# Nanobody substitutions against Smittium D-aminoacyl-tRNA deacylase

Target, D-aminoacyl-tRNA deacylase from Smittium: MRGILQKVNYAKVLENESTVLEIKEGVCVFVGISEKDVEKDVEYIAKKILGVRVFDHDSTSWKKSVFDCKKEVLCVPQVELLKEIKVGDQPEIPSPMAKGKAKNLYEKLIEKLSKLYDPTKVFSCEFGAKSDISMSNDGPVTIFLESQKATIIG

Starting nanobody, numbered sequentially along the chain: QVQLQESGGGLVQAGGSLRLSCAASGRTDSIKDMGWFRQAPGKEREFVAAITWSSGIAYDADSVKGRFAISRDNAKNTVYLQMNSLKPEDTAVYYCAAQENGYGRFRESSFDYWGQGTQVTVSS

All structures and binding outcomes here are predictions from modeled complexes, not measurements.

## Step 1: Tyr103Phe/Arg105Lys

Is predicted binding worse or better with Tyr103Phe/Arg105Lys?

Result: Worse. In the binder's CDR3, Tyr103 hydrogen-bonds to target Glu107, and Arg105 rests against target Phe123. Phenylalanine lacks the bonding hydroxyl and lysine is shorter than arginine, so either could matter. The variant cannot be placed reliably, and the starting sequence remains the working design.

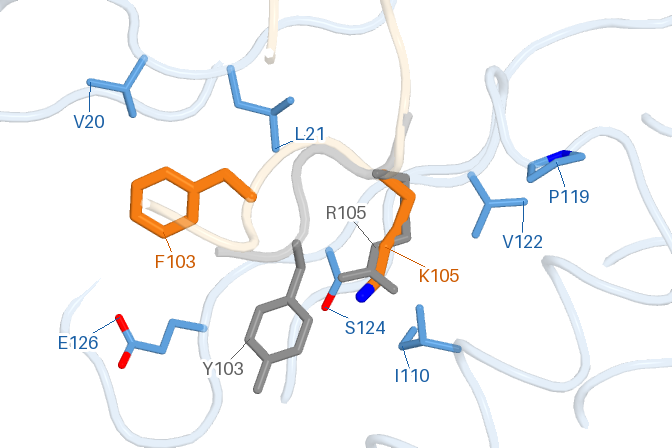
Tyr103Phe/Arg105Lys near target Pro119 and Ser124, with old side chains gray, new ones orange and target residues blue. Only one of the repeated predictions is pictured each time, with dashes for its possible hydrogen bonds; the text goes by what most predictions agree on, which may be fewer bonds.

## Step 2: Arg107Tyr

Is the binder predicted to bind better with Arg107Tyr?

Result: No, far worse. CDR3's Arg107 forms a salt bridge with target Glu72 and a hydrogen bond to the target's Glu22 backbone. Neutral tyrosine cannot supply that charge pairing, which may explain why no dependable binding arrangement emerges. Arginine stays.

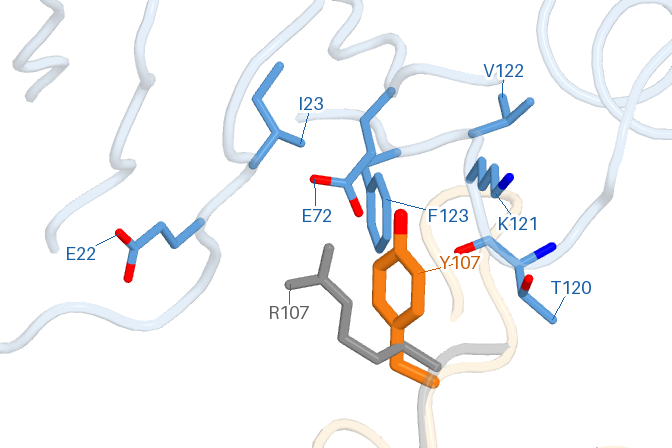
Arg107Tyr laid onto the earlier pose, near target Glu22, Glu72 and Phe123.

## Step 3: Ser55Gly/Phe106Met

What does Ser55Gly/Phe106Met do to predicted affinity?

Result: It lowers it. CDR2's Ser55 only grazes target Glu111, while CDR3's Phe106 lies against target Pro119. Aromatic rings stack well on proline, and flexible methionine may fit less well, though glycine could also loosen CDR2. The variant's placement is uncertain, and neither substitution is kept.

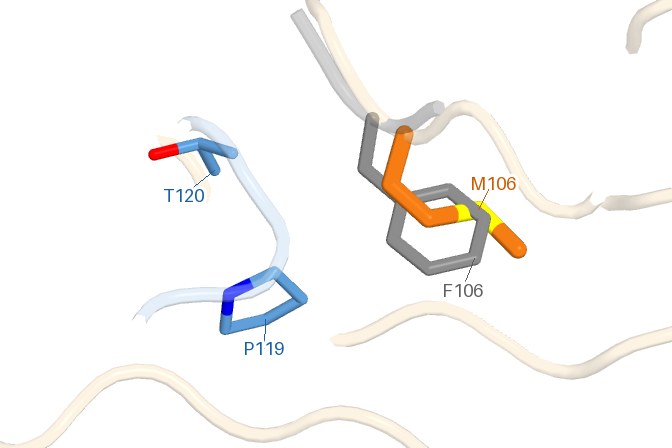
Phe106Met laid onto the earlier pose, beside target Pro119 and Thr120.

## Step 4: Tyr59Arg

Is binding expected to be worse or better with Tyr59Arg?

Result: Far worse. CDR2's Tyr59 covers target Ser114, Lys115 and Pro119, at the end of a helix. Arginine removes the ring and would bring positive charge near that lysine, both plausible reasons why the variant finds no convincing fit. Tyrosine stays.

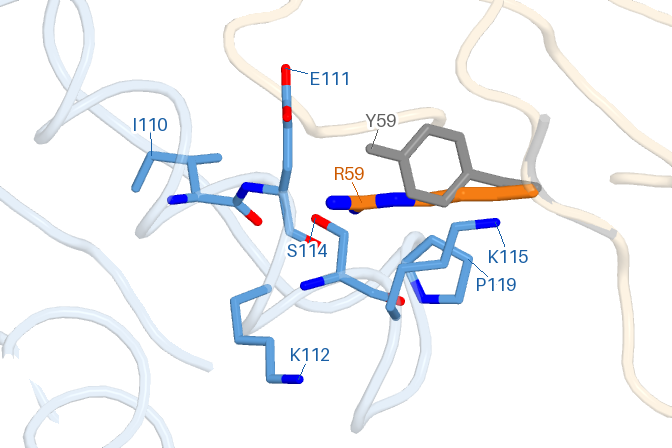
Tyr59Arg laid onto the earlier pose, near target Ser114, Lys115 and Pro119.

## Step 5: Tyr59Asn/Arg107Asn

Does the modeled binder bind better with Tyr59Asn/Arg107Asn?

Result: No, far worse. Short, neutral asparagines replace both the ring against target Lys115 and the charge paired with target Glu72. The new contacts are unresolved, and either loss could be responsible. The pair is dropped.

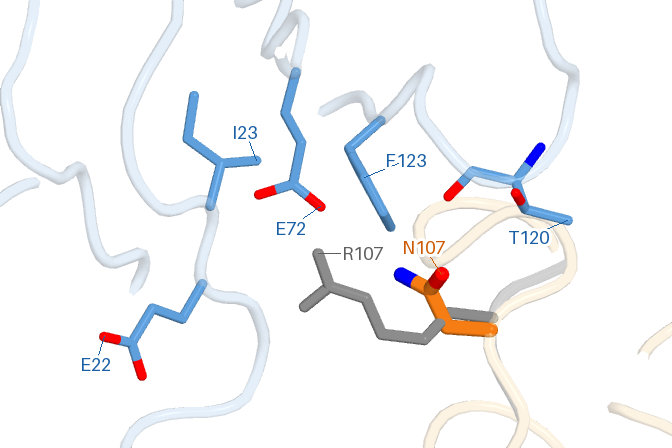
Arg107Asn laid onto the earlier pose, near target Glu22 and Glu72.

## Step 6: Gly102Trp/Arg107Lys

How does Gly102Trp/Arg107Lys affect computed affinity?

Result: It raises it. CDR3's Gly102 has no lasting contact, whereas Trp102 packs against target Glu107, Ile110, Glu111 and Ser124, and pairs with the Ser124 backbone. Binder Lys107 gives up arginine's contacts and rests on target Thr120.

The binder shifts: its Lys32 forms a salt bridge with target Glu107, though close to the like-charged target Lys103, and its Thr52 bonds to target Glu111. The large ring plausibly fills space between helix and strand, but its effect is not isolated. Both substitutions enter the working design.

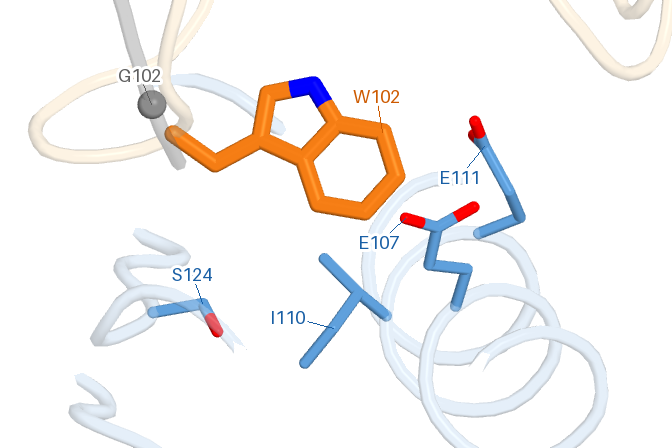
Gly102Trp among target Glu107, Ile110, Glu111 and Ser124.

## Step 7: Ser55Tyr

Is predicted binding worse or better with Ser55Tyr?

Result: Far worse. Binder Ser55 sits at the fringe of target Glu111. A long, rigid ring may be hard to accommodate beside this helix, although the variant yields no trustworthy structure to confirm that. Serine stays.

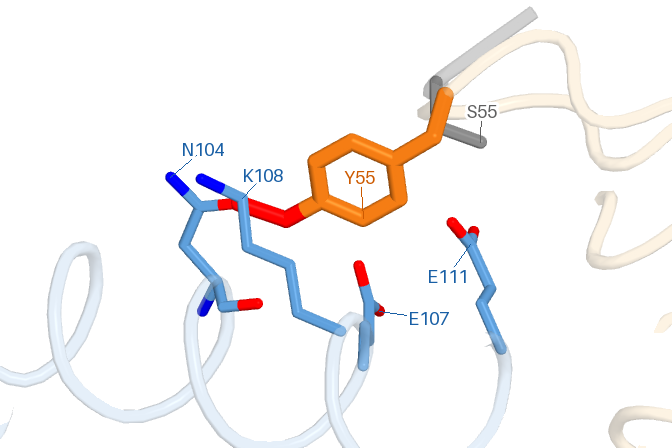
Ser55Tyr near target Glu107, Lys108 and Glu111.

## Step 8: Thr52Ser

Is the binder expected to bind better with Thr52Ser?

Result: Yes, better. In CDR2, serine keeps threonine's hydrogen bond to target Glu111 but no longer packs against it. Binder Lys32 gains a salt bridge with target Glu126. Removing the methyl group may let the loop settle more comfortably. Ser52 is carried forward.

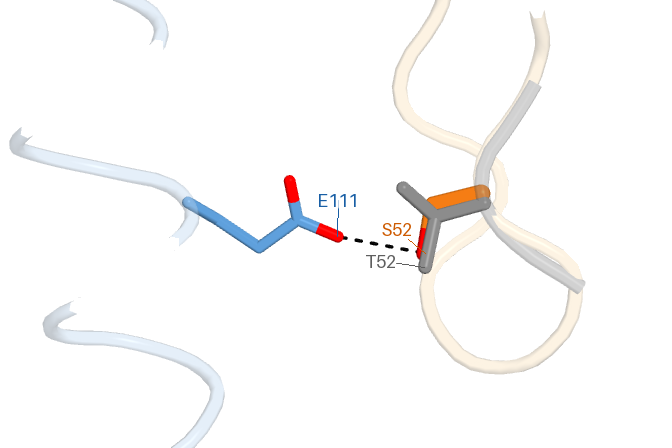
Thr52Ser beside target Glu111.

## Step 9: Tyr59Gln/Trp102Leu

What does Tyr59Gln/Trp102Leu do to modeled affinity?

Result: It lowers it sharply. Binder Tyr59 now hydrogen-bonds to target Glu111 while lying against Ser114 and Lys115, and binder Trp102 spans target Ile110 and Ser124. Smaller, nonaromatic replacements probably cover these surfaces poorly, and no reliable complex is obtained. Both rings stay.

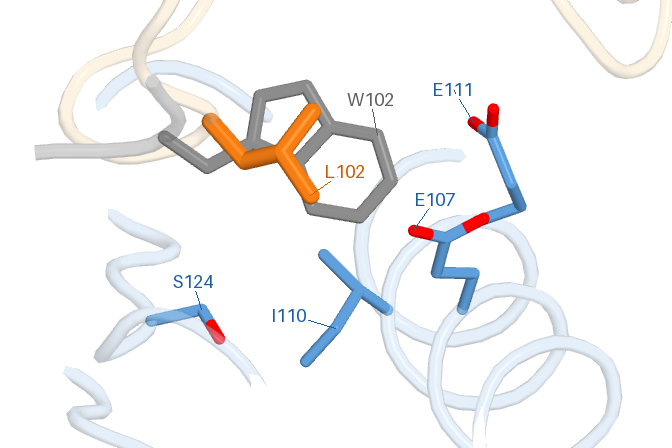
Trp102Leu laid onto the earlier pose, near target Ile110 and Ser124.

## Step 10: Ser54Gly

Is computed binding worse or better with Ser54Gly?

Result: Neither; it is about the same. CDR2's Ser54 only brushes target Glu107, and glycine makes no consistent contact. The salt bridge from binder Lys32 to target Glu126 also disappears, suggesting that neither contact is essential. The working design keeps Ser54.

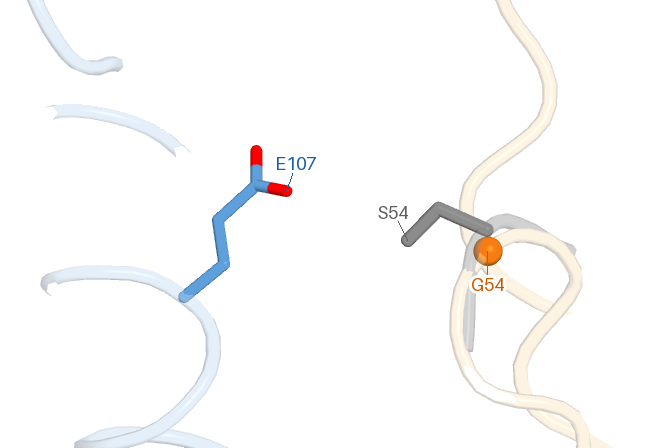
Ser54Gly near target Glu107.

## Step 11: Ser55Ile/Gly104Lys

Is the binder predicted to bind better with Ser55Ile/Gly104Lys?

Result: No, far worse. Binder Ser55 now hydrogen-bonds to target Glu111, which isoleucine's side chain cannot do. CDR3's Gly104 skims target Val122 and Phe123, where lysine might crowd the strand. With the variant's position unresolved, the cause stays open. Neither is kept.

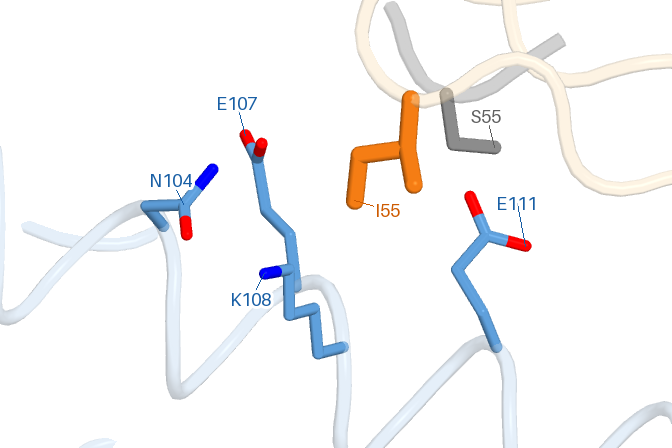
Ser55Ile near target Glu107, Lys108 and Glu111.

## Step 12: Ser54Arg/Tyr59Asn

How does Ser54Arg/Tyr59Asn change expected affinity?

Result: It lowers it. Binder Arg54 gains a salt bridge with target Glu107, and CDR3 adds backbone bonds to the target. But Asn59 loses tyrosine's bond to target Glu111 and scarcely reaches Lys115. Binder Ile57 loses its packing on the helix, and binder Arg105 its salt bridge with target Glu111. These losses seem to outweigh the gains, and the pair is dropped.

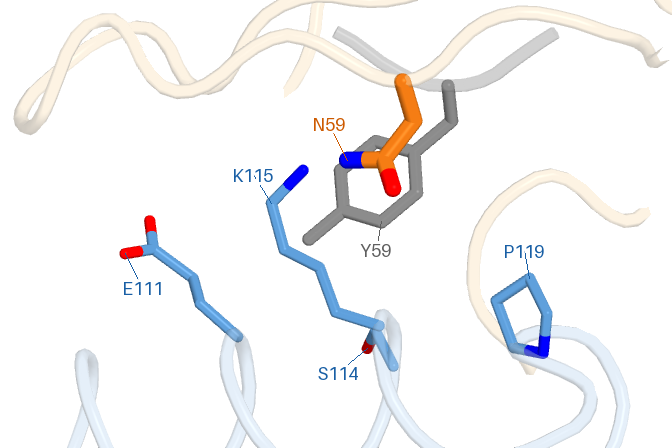
Tyr59Asn near target Glu111, Ser114 and Lys115.

## Step 13: Trp102Gly/Phe106Met

Is modeled binding worse or better with Trp102Gly/Phe106Met?

Result: Far worse. Binder Gly102 retains only a faint contact with target Ser124, while Met106 packs against target Pro119 and Thr120 and adds a backbone bond. Binder Tyr59 and Arg105 both lose their bonds to target Glu111. Losing tryptophan's bulk is a likely cause, though methionine also appears in step 3's setback. Both are discarded.

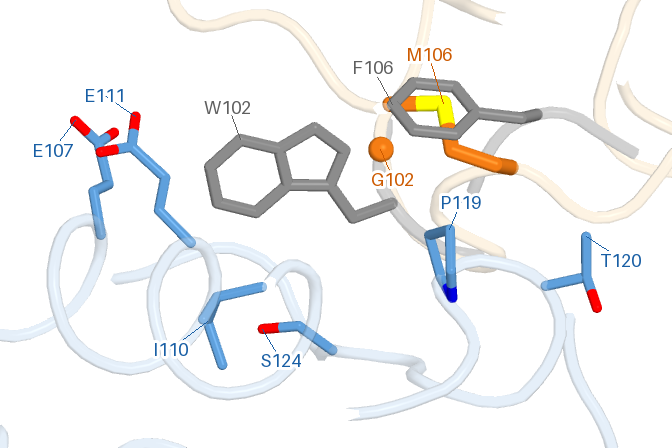
Trp102Gly/Phe106Met near target Ile110, Pro119, Thr120 and Ser124.

## Step 14: Gly104Val/Lys107Phe

Is the binder expected to bind better with Gly104Val/Lys107Phe?

Result: No, far worse. In the working design, binder Lys107 touches target Thr120 and forms a salt bridge with Glu72. Phenylalanine removes that charge, while branched valine may obstruct CDR3's approach to target Val122. No credible arrangement emerges to separate these possibilities, and neither substitution is kept.

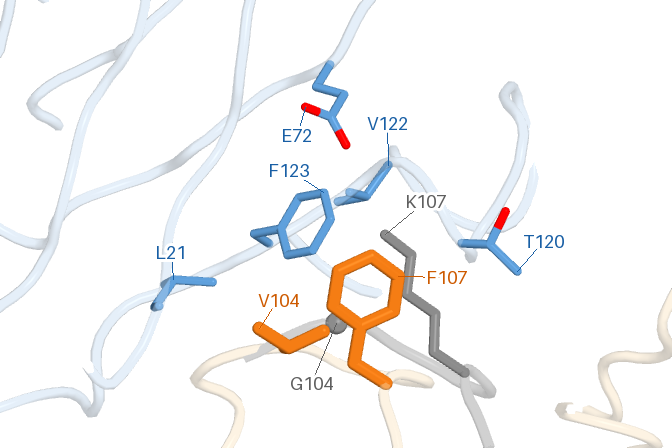
Gly104Val/Lys107Phe near target Glu72, Thr120, Val122 and Phe123.

## Step 15: Ser52Gly/Tyr103Lys

What does Ser52Gly/Tyr103Lys do to predicted affinity?

Result: It raises it. Binder position 103 moves from target Val20 and Leu21 to Phe123, whose ring can accommodate lysine's hydrocarbon stem. Gly52 gives up the hydrogen bond to target Glu111, but binder Tyr59 gains one to that residue's backbone.

Binder Gly104 now pairs with the backbone of target Val122, and binder Asn101 reaches target Thr19, while the Glu72 salt bridge is lost. A closer fit along the strand may explain the gain. Both substitutions join the working design.

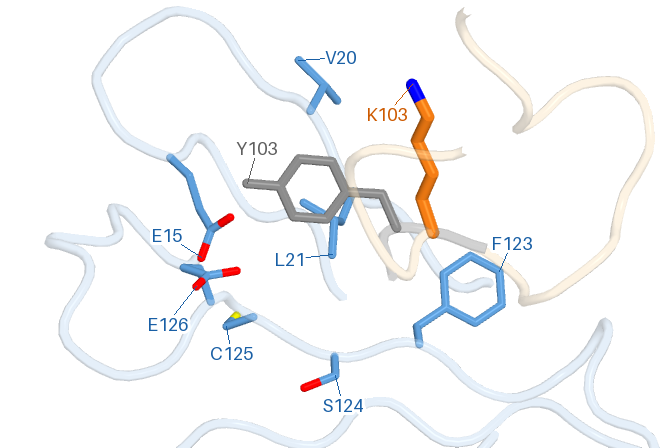
Tyr103Lys near target Val20, Leu21 and Phe123.

## Step 16: Trp102Tyr/Lys107Pro

Is computed binding worse or better with Trp102Tyr/Lys107Pro?

Result: Far worse. Tyrosine offers less surface than tryptophan to target Ile110 and Ser124. Proline replaces the lysine resting on target Thr120 and could distort CDR3's backbone. The variant has no well-defined placement, and both are dropped.

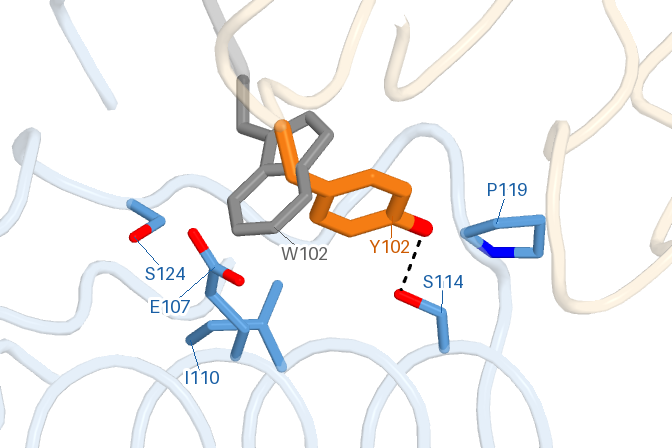
Trp102Tyr laid onto the earlier pose, near target Glu107, Ile110 and Ser124.

## Step 17: Gly52Ser/Ser55Leu

Does the modeled binder bind better with Gly52Ser/Ser55Leu?

Result: No, about the same. Binder Ser52 regains its hydrogen bond to target Glu111, while Leu55 trades serine's bond there for packing against target Glu107 and Lys108. Binder Ser54 also bonds to target Glu107. These exchanges may balance, and they show that position 55 can accept a larger residue in this setting. The working design is unchanged.

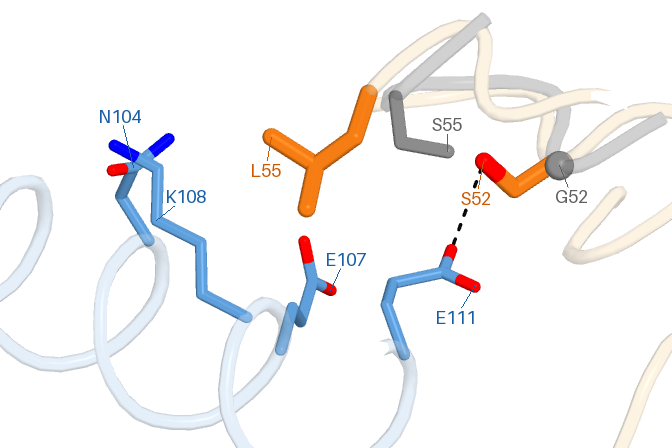
Gly52Ser/Ser55Leu near target Glu107, Lys108 and Glu111.

## The final design

The best design overall comes from step 15. It carries Thr52Gly/Gly102Trp/Tyr103Lys/Arg107Lys and is predicted to bind far better than the start, with a confidently modeled interface.

Final sequence: QVQLQESGGGLVQAGGSLRLSCAASGRTDSIKDMGWFRQAPGKEREFVAAIGWSSGIAYDADSVKGRFAISRDNAKNTVYLQMNSLKPEDTAVYYCAAQENWKGRFKESSFDYWGQGTQVTVSS

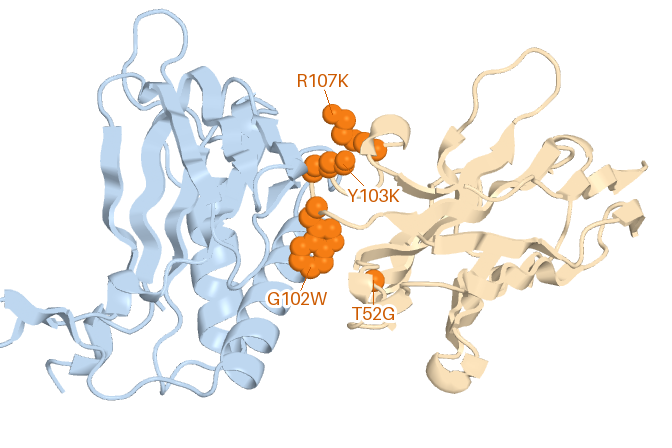
The final complex, with the target pale blue, the binder pale orange and side chains that differ from the start as orange spheres.

## What the predictions favor

The predictions favor a binder that grips both the target's Glu107–Lys115 helix and its Pro119–Ser124 loop and strand. Binder Tyr59 supplies a ring against target Ser114 and Lys115, with hydrogen bonds to Glu111. Binder Trp102 supplies a broad surface between target Ile110 and Ser124, and binder Phe106 covers target Pro119. Binder Lys32 and Arg105 pair with target Glu107 and Glu111, respectively, while the backbones of binder residues 102, 104 and 105 bond along the loop and strand.

Serine or glycine suits binder position 52, and lysine at 103 works alongside Gly52. Position 55 suits serine and tolerates leucine alongside Ser52. At 107, only arginine and lysine appear in favored designs, although the final one lacks the salt bridge to target Glu72.

The clearest substitutions to avoid are Tyr59Arg, Arg107Tyr and Ser55Tyr, each very costly to predicted binding by itself. Shrinking Trp102, enlarging Gly104 and replacing Phe106 with methionine also look unfavorable, though that evidence comes only from paired substitutions.